# Changing a nanobody's interface with a BppU domain protein

The target is a BppU N-terminal domain-containing protein from Pseudomonadota.

Target sequence: MAVTVKSAENFSIDQGADFSRTLTVTTDGTTAYDISGLTLQAQMRKSYASTAATTFTCTIVSGTAGTYKLELTDVVTAALDGDTRYVYDVELILADSTIEKVHHGIITVNAEATKI

Starting nanobody, numbered sequentially along the chain: QVQLVESGGGLVQAGGSLRLSCAASGSISSFDAIGWYRQAPGKQRELVAVIFYSDLTDYADSVEGRSTISSDNAKNTVYLQLSSLKPEDTAVYYCNAVNRGHLTTGTVYEYWGQGTQVTVSS

The predicted pose of the binder on its target:
């Protein structure tokens, strides 16, 4: 009874840099789902079993186009473990309070060679 | 509630191959991730390979290029093919399955098998 499709999106985050990625919620991989007025939640963690997590800021870009941003500040990305792979999920809370997972994937965090 | 049963371990000479199987008592497509960990004597358990419900895979650097994880949803089984085996691959190999639930309020369900011994002789 899901109304959206869960999409796989891999990306990289450069440690110590601001991160922003625009994503689209769809019903079938191509048809935008209207997310106007809805809530998105997203976290990344070292494994699905891990209790430690980093939370993204989610911002709707165009509700009718189904577009939103995942964002982390440079302070947050500086605290991530470099040269490490994380998993992430994005959840959409529907108007009837049903929760759908709309995106997931693997995040590679690139370490800065001269940081500290 | 979900049981995972590993098989396919054994004694093999260096350079050989093994296929490990993890049979689940329920649908494997309902898990967020299913993977293989291993633990050698005196060492911490380490990730070997994982397959996600979307068929994305990830591998530890130590086995990348000589291992393949795959799934057969009809048989509720996940496989780990190991080739070019080295004595340092000797360990107990454990199947692991995870369902994360909701990000902030959900219950994590994590299941482990009992393990299968792989011994690689030089």
């Amino acid at each position: 009874m899901a109304v959206t499709v869960k999409s796989a999106e891999n990306f990289s985050i450069d440690q110590g840099a601001d991160f922003s990625r625009t994503l689209t919620v769809t019903t079938d991989g191509t048809t935008a789902y209207d997310i106007s007025g809805l809530t998105l939640q997203a976290q990344m963690r070292k494994s699905y079993a891990s209790t430690a997590a980093t939370t993204f800021t989610c911002t709707i870009v165009s509700g009718t186009a189904g577009t939103y941003k995942l964002e982390l500040t440079d302070v947050v990305t500086a605290a991530l473990d470099g040269d490490t792979r994380y998993v992430y999920d994005v959840e959409l809370i529907l108007a009837d309070s049903t929760i759908e997972k709309v995106h997931h994937g693997i995040i590679t965090v690139n370490a800065e060679a001269t940081k500290i | 509630q979900v049981q995972l049963v590993e098989s396919g371990g054994g004694l093999v000479q260096a350079g050989g191959s093994l296929r490990l199987s993890c049979a689940a008592s329920g649908s494997i497509s309902s898990f967020d991730a299913i993977g293989w960990y291993r633990q050698a004597p005196g060492k911490q358990r380490e990730l070997v390979a994982v397959i996600f419900y979307s068929d994305l895979t990830d591998y530890a650097d130590s086995v990348e290029g000589r291992s393949t994880i795959s799934s057969d949803n009809a048989k509720n089984t996940v496989y780990l093919q190991l080739s070019s085996l080295k004595p340092e691959d000797t360990a107990v190999y454990y199947c692991n399955a995870v369902n994360r639930g909701h990000l902030t309020t959900g219950t994590v369900y994590e299941y482990w098998g009992q393990g299968t011994q792989v011994t690689v002789s030089s």

Every structure and binding outcome here is a computational prediction, and none comes from a measurement.

## CDR2 and CDR3 against the target's strands

Design 1 makes two changes to the starting binder, Tyr53→Ile in CDR2 and Leu103→Ser in CDR3. It underperforms badly in silico, with no reliable bound structure. Tyr53 lies against target Lys6 and hydrogen-bonds to His104, while Leu103 covers target Gln41, Ala42, Asp89 and Glu91. Both replacements are smaller, so either may leave a gap. The starting binder stays.

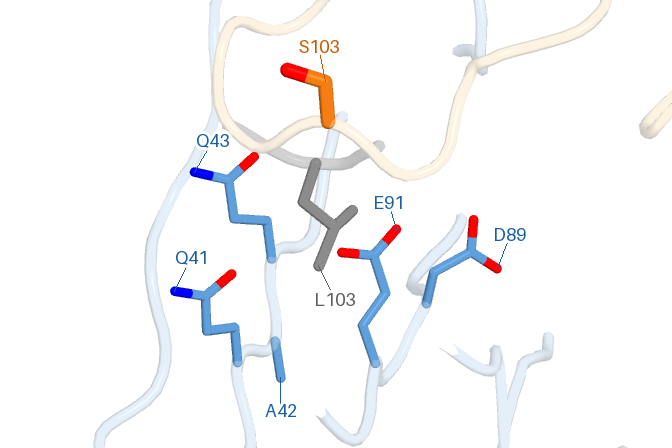
Leu103→Ser near target Gln41, Asp89 and Glu91, with the old side chain gray, the new one orange and the target's residues blue. Here and below, any dashes link polar atoms that lie close in one sampled model; the text counts only contacts that most of the models share.

Design 2 combines Phe52→Tyr in CDR2 with Leu103→Ile, for a predicted gain. Tyr52 keeps the ring's contacts with target Tyr48, Val87 and Ile106. Ile103 preserves the backbone hydrogen bond to target Glu91 and trades Asp89 for Gln43. The binder's Tyr53 also picks up target Tyr48 and a hydrogen bond to Asp89. These conservative changes may refine the fit, though their effects cannot be separated. Both carry forward into the best design so far.

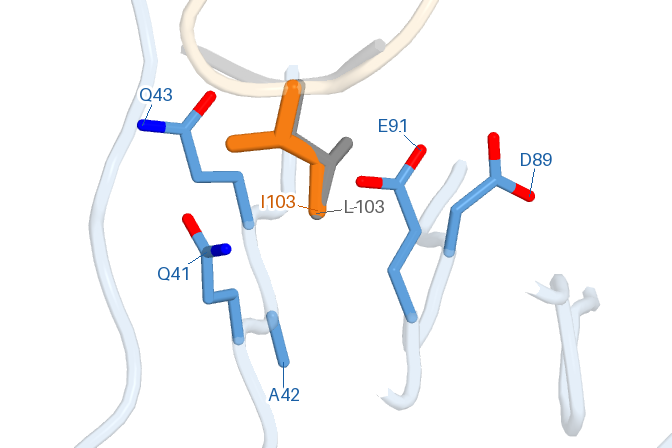
Leu103→Ile beside target Gln41, Ala42, Gln43, Asp89 and Glu91.

## Around target Arg45, Tyr48 and Arg85

Design 3 tries Asp58→Gly in CDR2 with Arg100→Gly and Glu110→Arg in CDR3. The modelled interaction gets much weaker, and no dependable pose emerges. Asp58 forms a salt bridge with target Arg85. Arg100 rests on target Arg45 and Tyr48 and hydrogen-bonds to the backbone of Tyr48 and Ser50. Glycine can replace neither side chain, which probably matters more than changing Glu110, a residue that only grazes target Ala49.

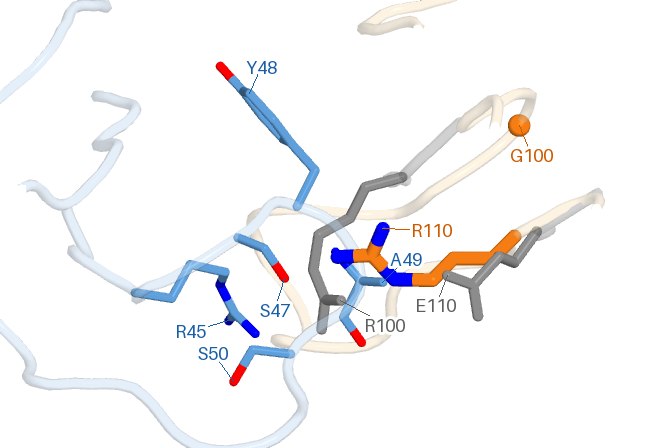
Arg100→Gly and Glu110→Arg by target Arg45 and the loop from Ser47 to Ser50.

Design 4, with Asp32→Ser in CDR1 and Asp58→Trp, outperforms the best design so far in silico. Ser32 touches target Tyr48 as aspartate did. Trp58 gives up the salt bridge but still lies against target Arg85 and Ile106. Arg85 gains a hydrogen bond from the binder's Tyr52, while losing its links to the binder's Tyr59 backbone and Asp61. A broad ring over arginine may offset the lost charge pairing, but the benefit could also come from Ser32. Both changes are kept.

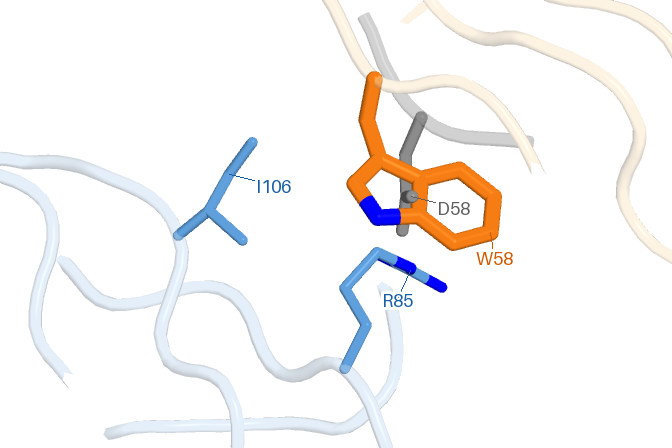
Asp58→Trp against target Arg85 and Ile106.

## The CDR2 rings and their CDR3 neighbours

Design 5 introduces Tyr52→Ala, Tyr53→Glu and Glu110→Asp. The result is a large predicted loss, without a credible complex. Both tyrosines lie against target Tyr48, with Tyr52 extending to Val87 and Ile106, and Tyr53 to Lys6 and His104. Removing both rings probably strips away much of the packing, and Glu53 may repel target Asp89. The shorter Asp110 affects only a contact with target Ala49.

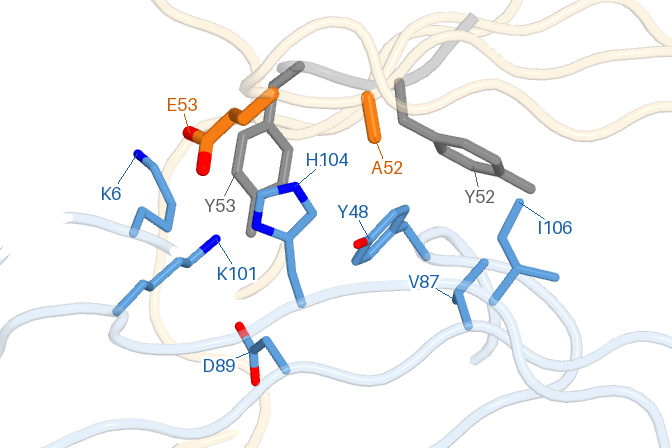
Tyr53→Glu and Tyr52→Ala among target Lys6, Tyr48, Val87, Asp89 and His104.

Design 6 pairs Tyr53→Val with Arg100→His and falls far behind in silico. The binder can no longer be placed with confidence. Valine lacks the ring and hydroxyl that engage target Tyr48, His104 and Asp89, and histidine is probably too short to reproduce arginine's bonds to the target backbone.

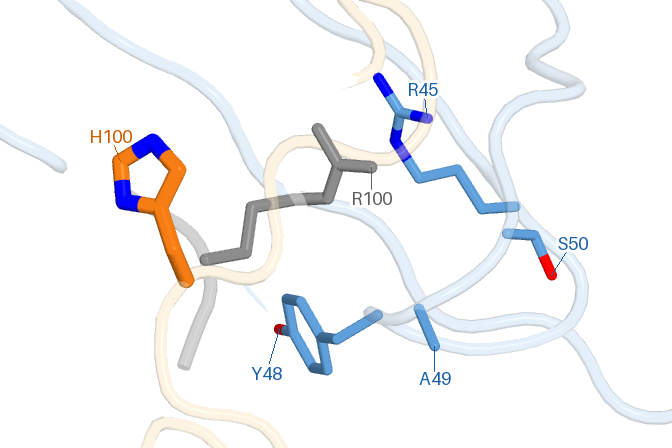
Arg100→His beside target Arg45, Tyr48, Ala49 and Ser50.

In design 7, Tyr53→Trp and Ile103→Asp make the modelled interaction far weaker and leave the pose uncertain. Tryptophan remains aromatic but lacks the hydroxyl that can bond to target Asp89. Asp103 puts a negative charge where isoleucine sits against target Asp89 and Glu91. Repulsion is a plausible cause, though this pair cannot establish it.

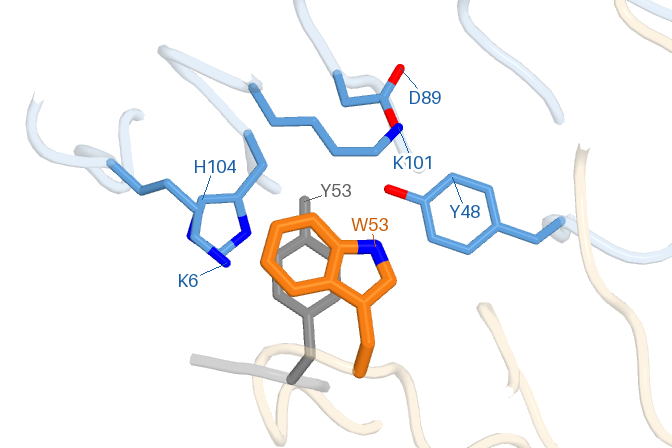
Tyr53→Trp surrounded by target Lys6, Tyr48, Asp89, Lys101 and His104.

## Along target His104 to Ile106

Design 8 changes Leu56→Pro in CDR2 and Thr104→Gly in CDR3, and predicted binding stays about level. Pro56 keeps target Ile106 but loses Gly105, and Gly104 gives up only a faint touch on target Gln41. The hydrogen bond to target His104 passes from the binder's Ser54 to its Asp55 backbone. The binder's His102 gains a bond to target Glu91, while its Val108 and Glu110 leave target Ala49. These exchanges may cancel out, and design 4 remains the best design so far.

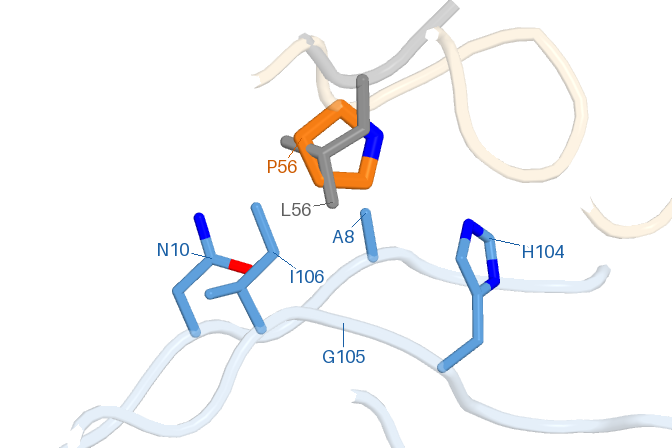
Leu56→Pro near target Ala8, His104, Gly105 and Ile106.

Design 9 brings together Tyr53→Trp, Trp58→Phe and Arg100→Gly. A steep predicted loss follows, with no trustworthy pose. Positions 53 and 58 stay aromatic, although phenylalanine offers target Arg85 and Ile106 a smaller face. Gly100 removes the whole side chain that grips the target's Tyr48 loop, making it the likeliest cause.

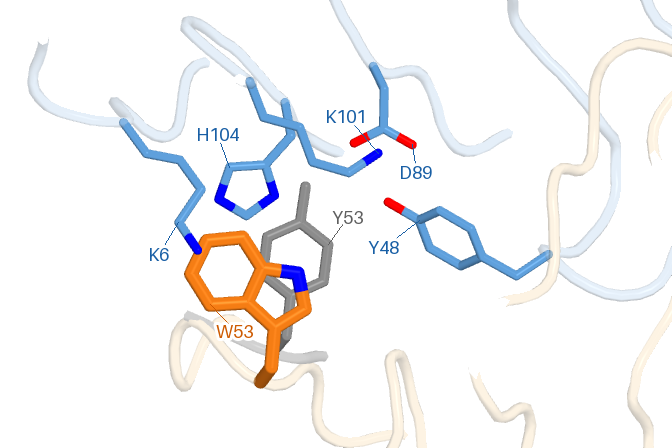
Tyr53→Trp near target Lys6, Tyr48, Lys101 and His104.

Design 10, carrying Leu56→Phe and Trp58→Leu, underperforms in silico. Phe56 reaches target Ala8 and His104 and keeps Gly105, but leaves Ile106. Leu58 also loses Ile106, touching only target Arg85, and the binder's Tyr52 no longer hydrogen-bonds to that arginine. Uncovering the hydrophobic Ile106 from two sides may cost more than the new contacts return.

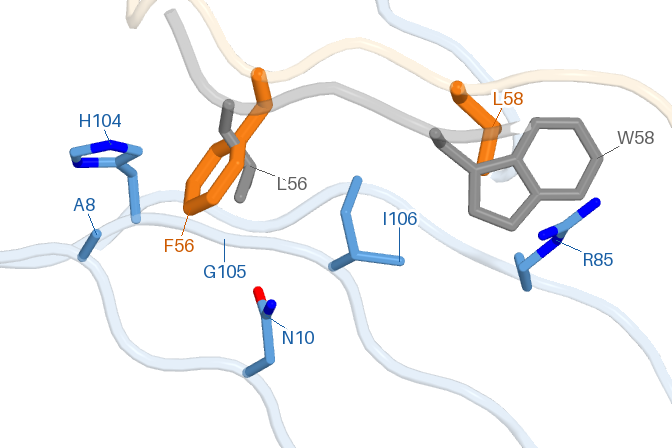
Leu56→Phe and Trp58→Leu along target Ala8, Arg85 and His104 to Ile106.

## The target's Tyr48 loop and the adjoining strands

Design 11 makes the changes Ser32→Gly, Arg100→Gly and Ile103→Leu. It does far worse in silico and yields no convincing complex. The two glycines remove side chains that touch target Tyr48. Leucine already fits position 103 in the starting binder, so suspicion falls on the glycines, particularly the one that erases arginine's hydrogen bonds.

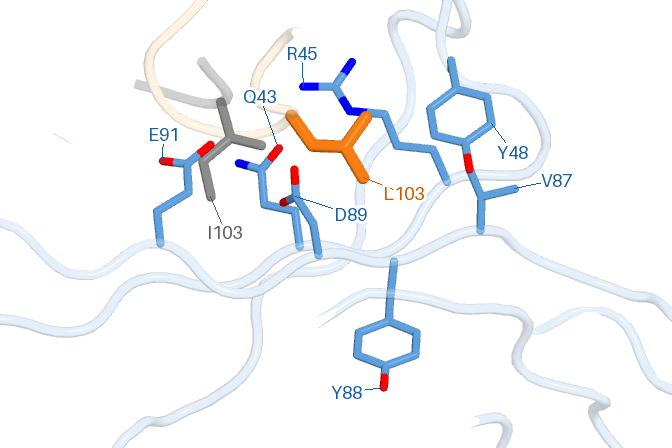
Ile103→Leu with target Gln43, Arg45, Asp89 and Glu91.

With Trp58→Tyr and Arg100→His, design 12 suffers a large predicted loss, and its pose is unresolved. Tyrosine could plausibly still cover target Arg85 and Ile106. Histidine should ease the like-charge encounter between the binder's Arg100 and target Arg45, but any such relief seems too small to repay arginine's packing and hydrogen bonds.

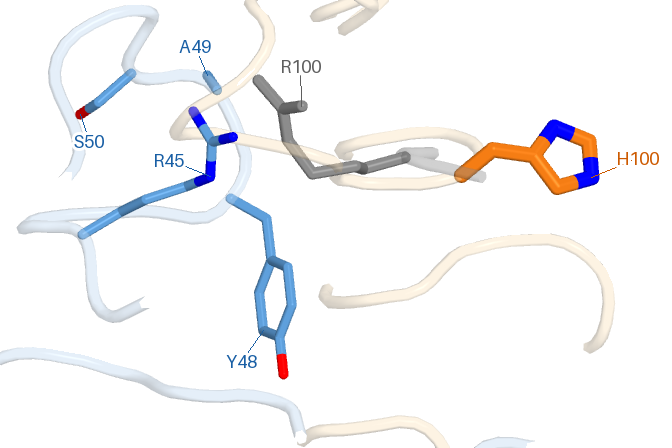
Arg100→His next to target Arg45 and Tyr48 to Ser50.

Design 13 tests Ala33→Val in CDR1 with Arg100→Phe. The modelled interaction weakens sharply, with no firm placement of the binder. Ala33 only brushes target Tyr48, and valine may crowd that spot. Phenylalanine supplies bulk at position 100, but its side chain cannot hydrogen-bond to the target backbone.

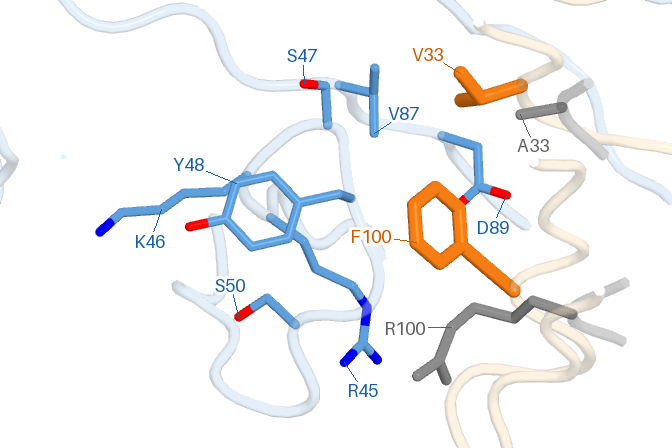
Arg100→Phe and Ala33→Val around target Arg45, Tyr48 and Ser50.

## CDR2 from target Lys6 to Ile106

Design 14 applies Tyr52→Trp and Leu56→Met, and it underperforms by a wide margin in silico. No reliable pose is found. Tyr52 fits among target Tyr48, Val87 and Ile106 and bonds to Arg85, so a larger ring may not have room. Methionine alters the contact with target Gly105 and Ile106, but the tolerance of proline in design 8 makes position 56 the weaker suspect.

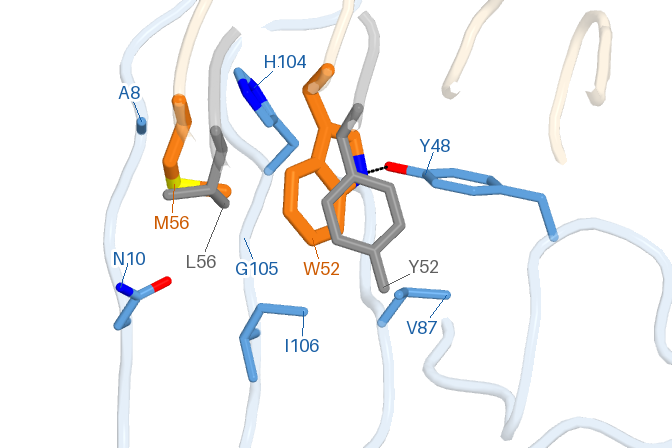
Tyr52→Trp and Leu56→Met near target Tyr48, Val87, Gly105 and Ile106.

Design 15 combines Tyr53→Trp, Ser54→Val and Trp58→Asp, and the modelled interaction gets stronger. Trp53 keeps target Lys6, Tyr48 and His104, adds Lys101, and hydrogen-bonds to Tyr48 instead of Asp89. Val54 makes no lasting contact, but the binder's Asp55 takes over the bond to target His104, and its Leu56 spreads onto target Ala8 and His104. Asp58 restores the salt bridge with target Arg85, while the binder's Tyr52 loses its bond there.

The wider reach of Trp53 may help, though no change is isolated. Its presence here suggests that designs 7 and 9 suffer mainly from their other changes. All three changes carry into the best design so far.

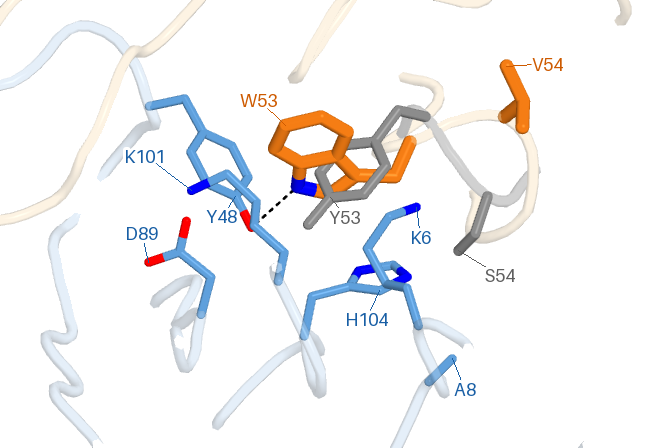
Tyr53→Trp and Ser54→Val beside target Lys6, Ala8, Tyr48, Lys101 and His104.

## CDR3 and the residues around target Tyr48

Design 16 introduces Ser32→Asp and Arg100→Pro, giving a large predicted loss and no dependable complex. Aspartate already sits against target Tyr48 in the starting binder, so proline is the likelier problem. It removes arginine's bonds to the target's Tyr48 and Ser50 backbone and constrains CDR3.

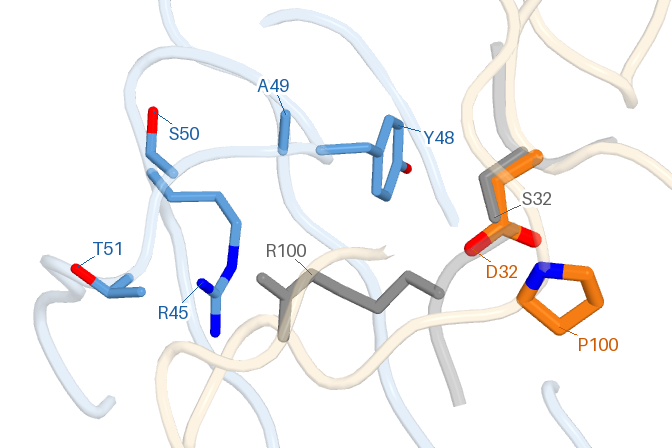
Arg100→Pro and Ser32→Asp by target Arg45 and Tyr48 to Thr51.

Design 17 pairs Tyr52→Ser with His102→Asn in CDR3. It trails far behind in silico, its pose undetermined. Serine keeps a hydroxyl but cannot fill the space among target Tyr48, Val87 and Ile106. Asparagine probably also covers less of target Glu91 and Ile99 than histidine does.

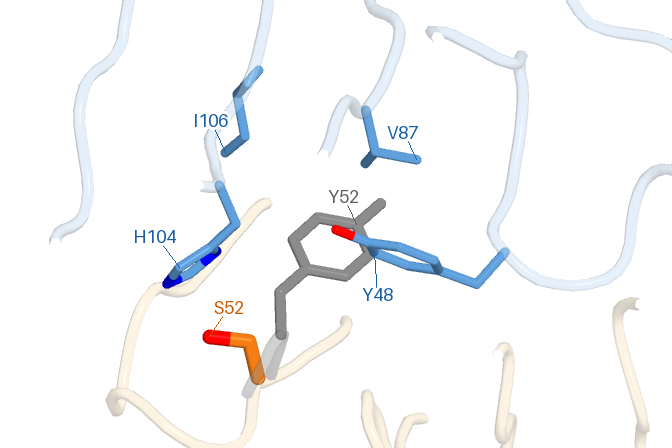
Tyr52→Ser facing target Tyr48, Val87, His104 and Ile106.

In design 18, Arg100→Phe and Gly101→Pro leave the modelled interaction much weaker, without a credible pose. Phenylalanine again cannot supply arginine's hydrogen bonds. Gly101 makes only slight contact with target Glu91 and Lys101, but a rigid proline could distort the loop leading to the binder's His102 and Ile103.

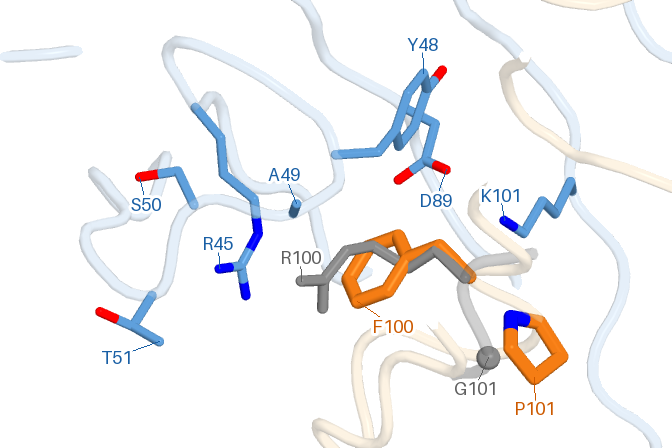
Arg100→Phe and Gly101→Pro near target Arg45, Tyr48, Asp89 and Lys101.

## The whole interface

Design 15 is the best overall. It far outperforms the starting binder in silico and has a confidently predicted interface. It differs from the start by Asp32→Ser, Phe52→Tyr, Tyr53→Trp, Ser54→Val and Leu103→Ile.

Final sequence: QVQLVESGGGLVQAGGSLRLSCAASGSISSFSAIGWYRQAPGKQRELVAVIYWVDLTDYADSVEGRSTISSDNAKNTVYLQLSSLKPEDTAVYYCNAVNRGHITTGTVYEYWGQGTQVTVSS

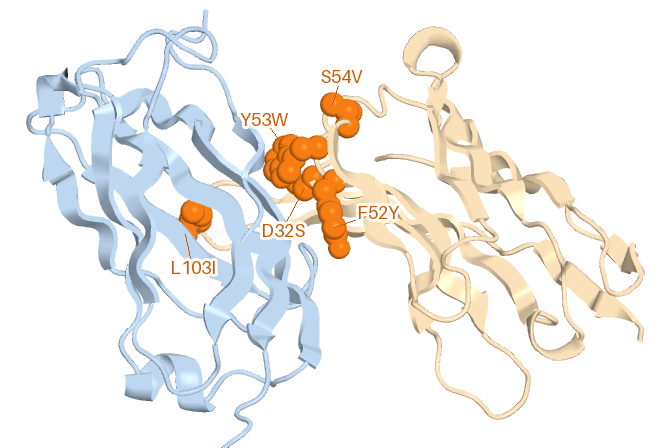
The final complex, with the target pale blue, the binder pale orange and the side chains that differ from the start as orange spheres.

## What this target wants from a binder

The predictions favor surrounding target Tyr48 with aromatic rings at binder positions 52 and 53 and an arginine at 100. Tyrosine or phenylalanine fits at 52, over target Val87 and Ile106, while tryptophan or tyrosine at 53 reaches target Lys6 and His104. Arg100 bonds to the backbone of the target's loop. Despite its proximity to target Arg45, every design replacing it shows a large predicted loss, although each also carries other changes.

On the target's strands, the models favor isoleucine or leucine at binder position 103, with a backbone bond to target Glu91. Position 58 accepts aspartate for a salt bridge or tryptophan for packing, both touching target Arg85 and Ile106. Leucine at 56 helps cover Ile106, and target His104 can take its hydrogen bond from binder position 54 or 55.

The predictions argue against small side chains or tryptophan at 52, non-aromatic residues at 53, serine or aspartate at 103, and combinations that uncover target Ile106. Because all the changes are tested in groups, these preferences remain inferences.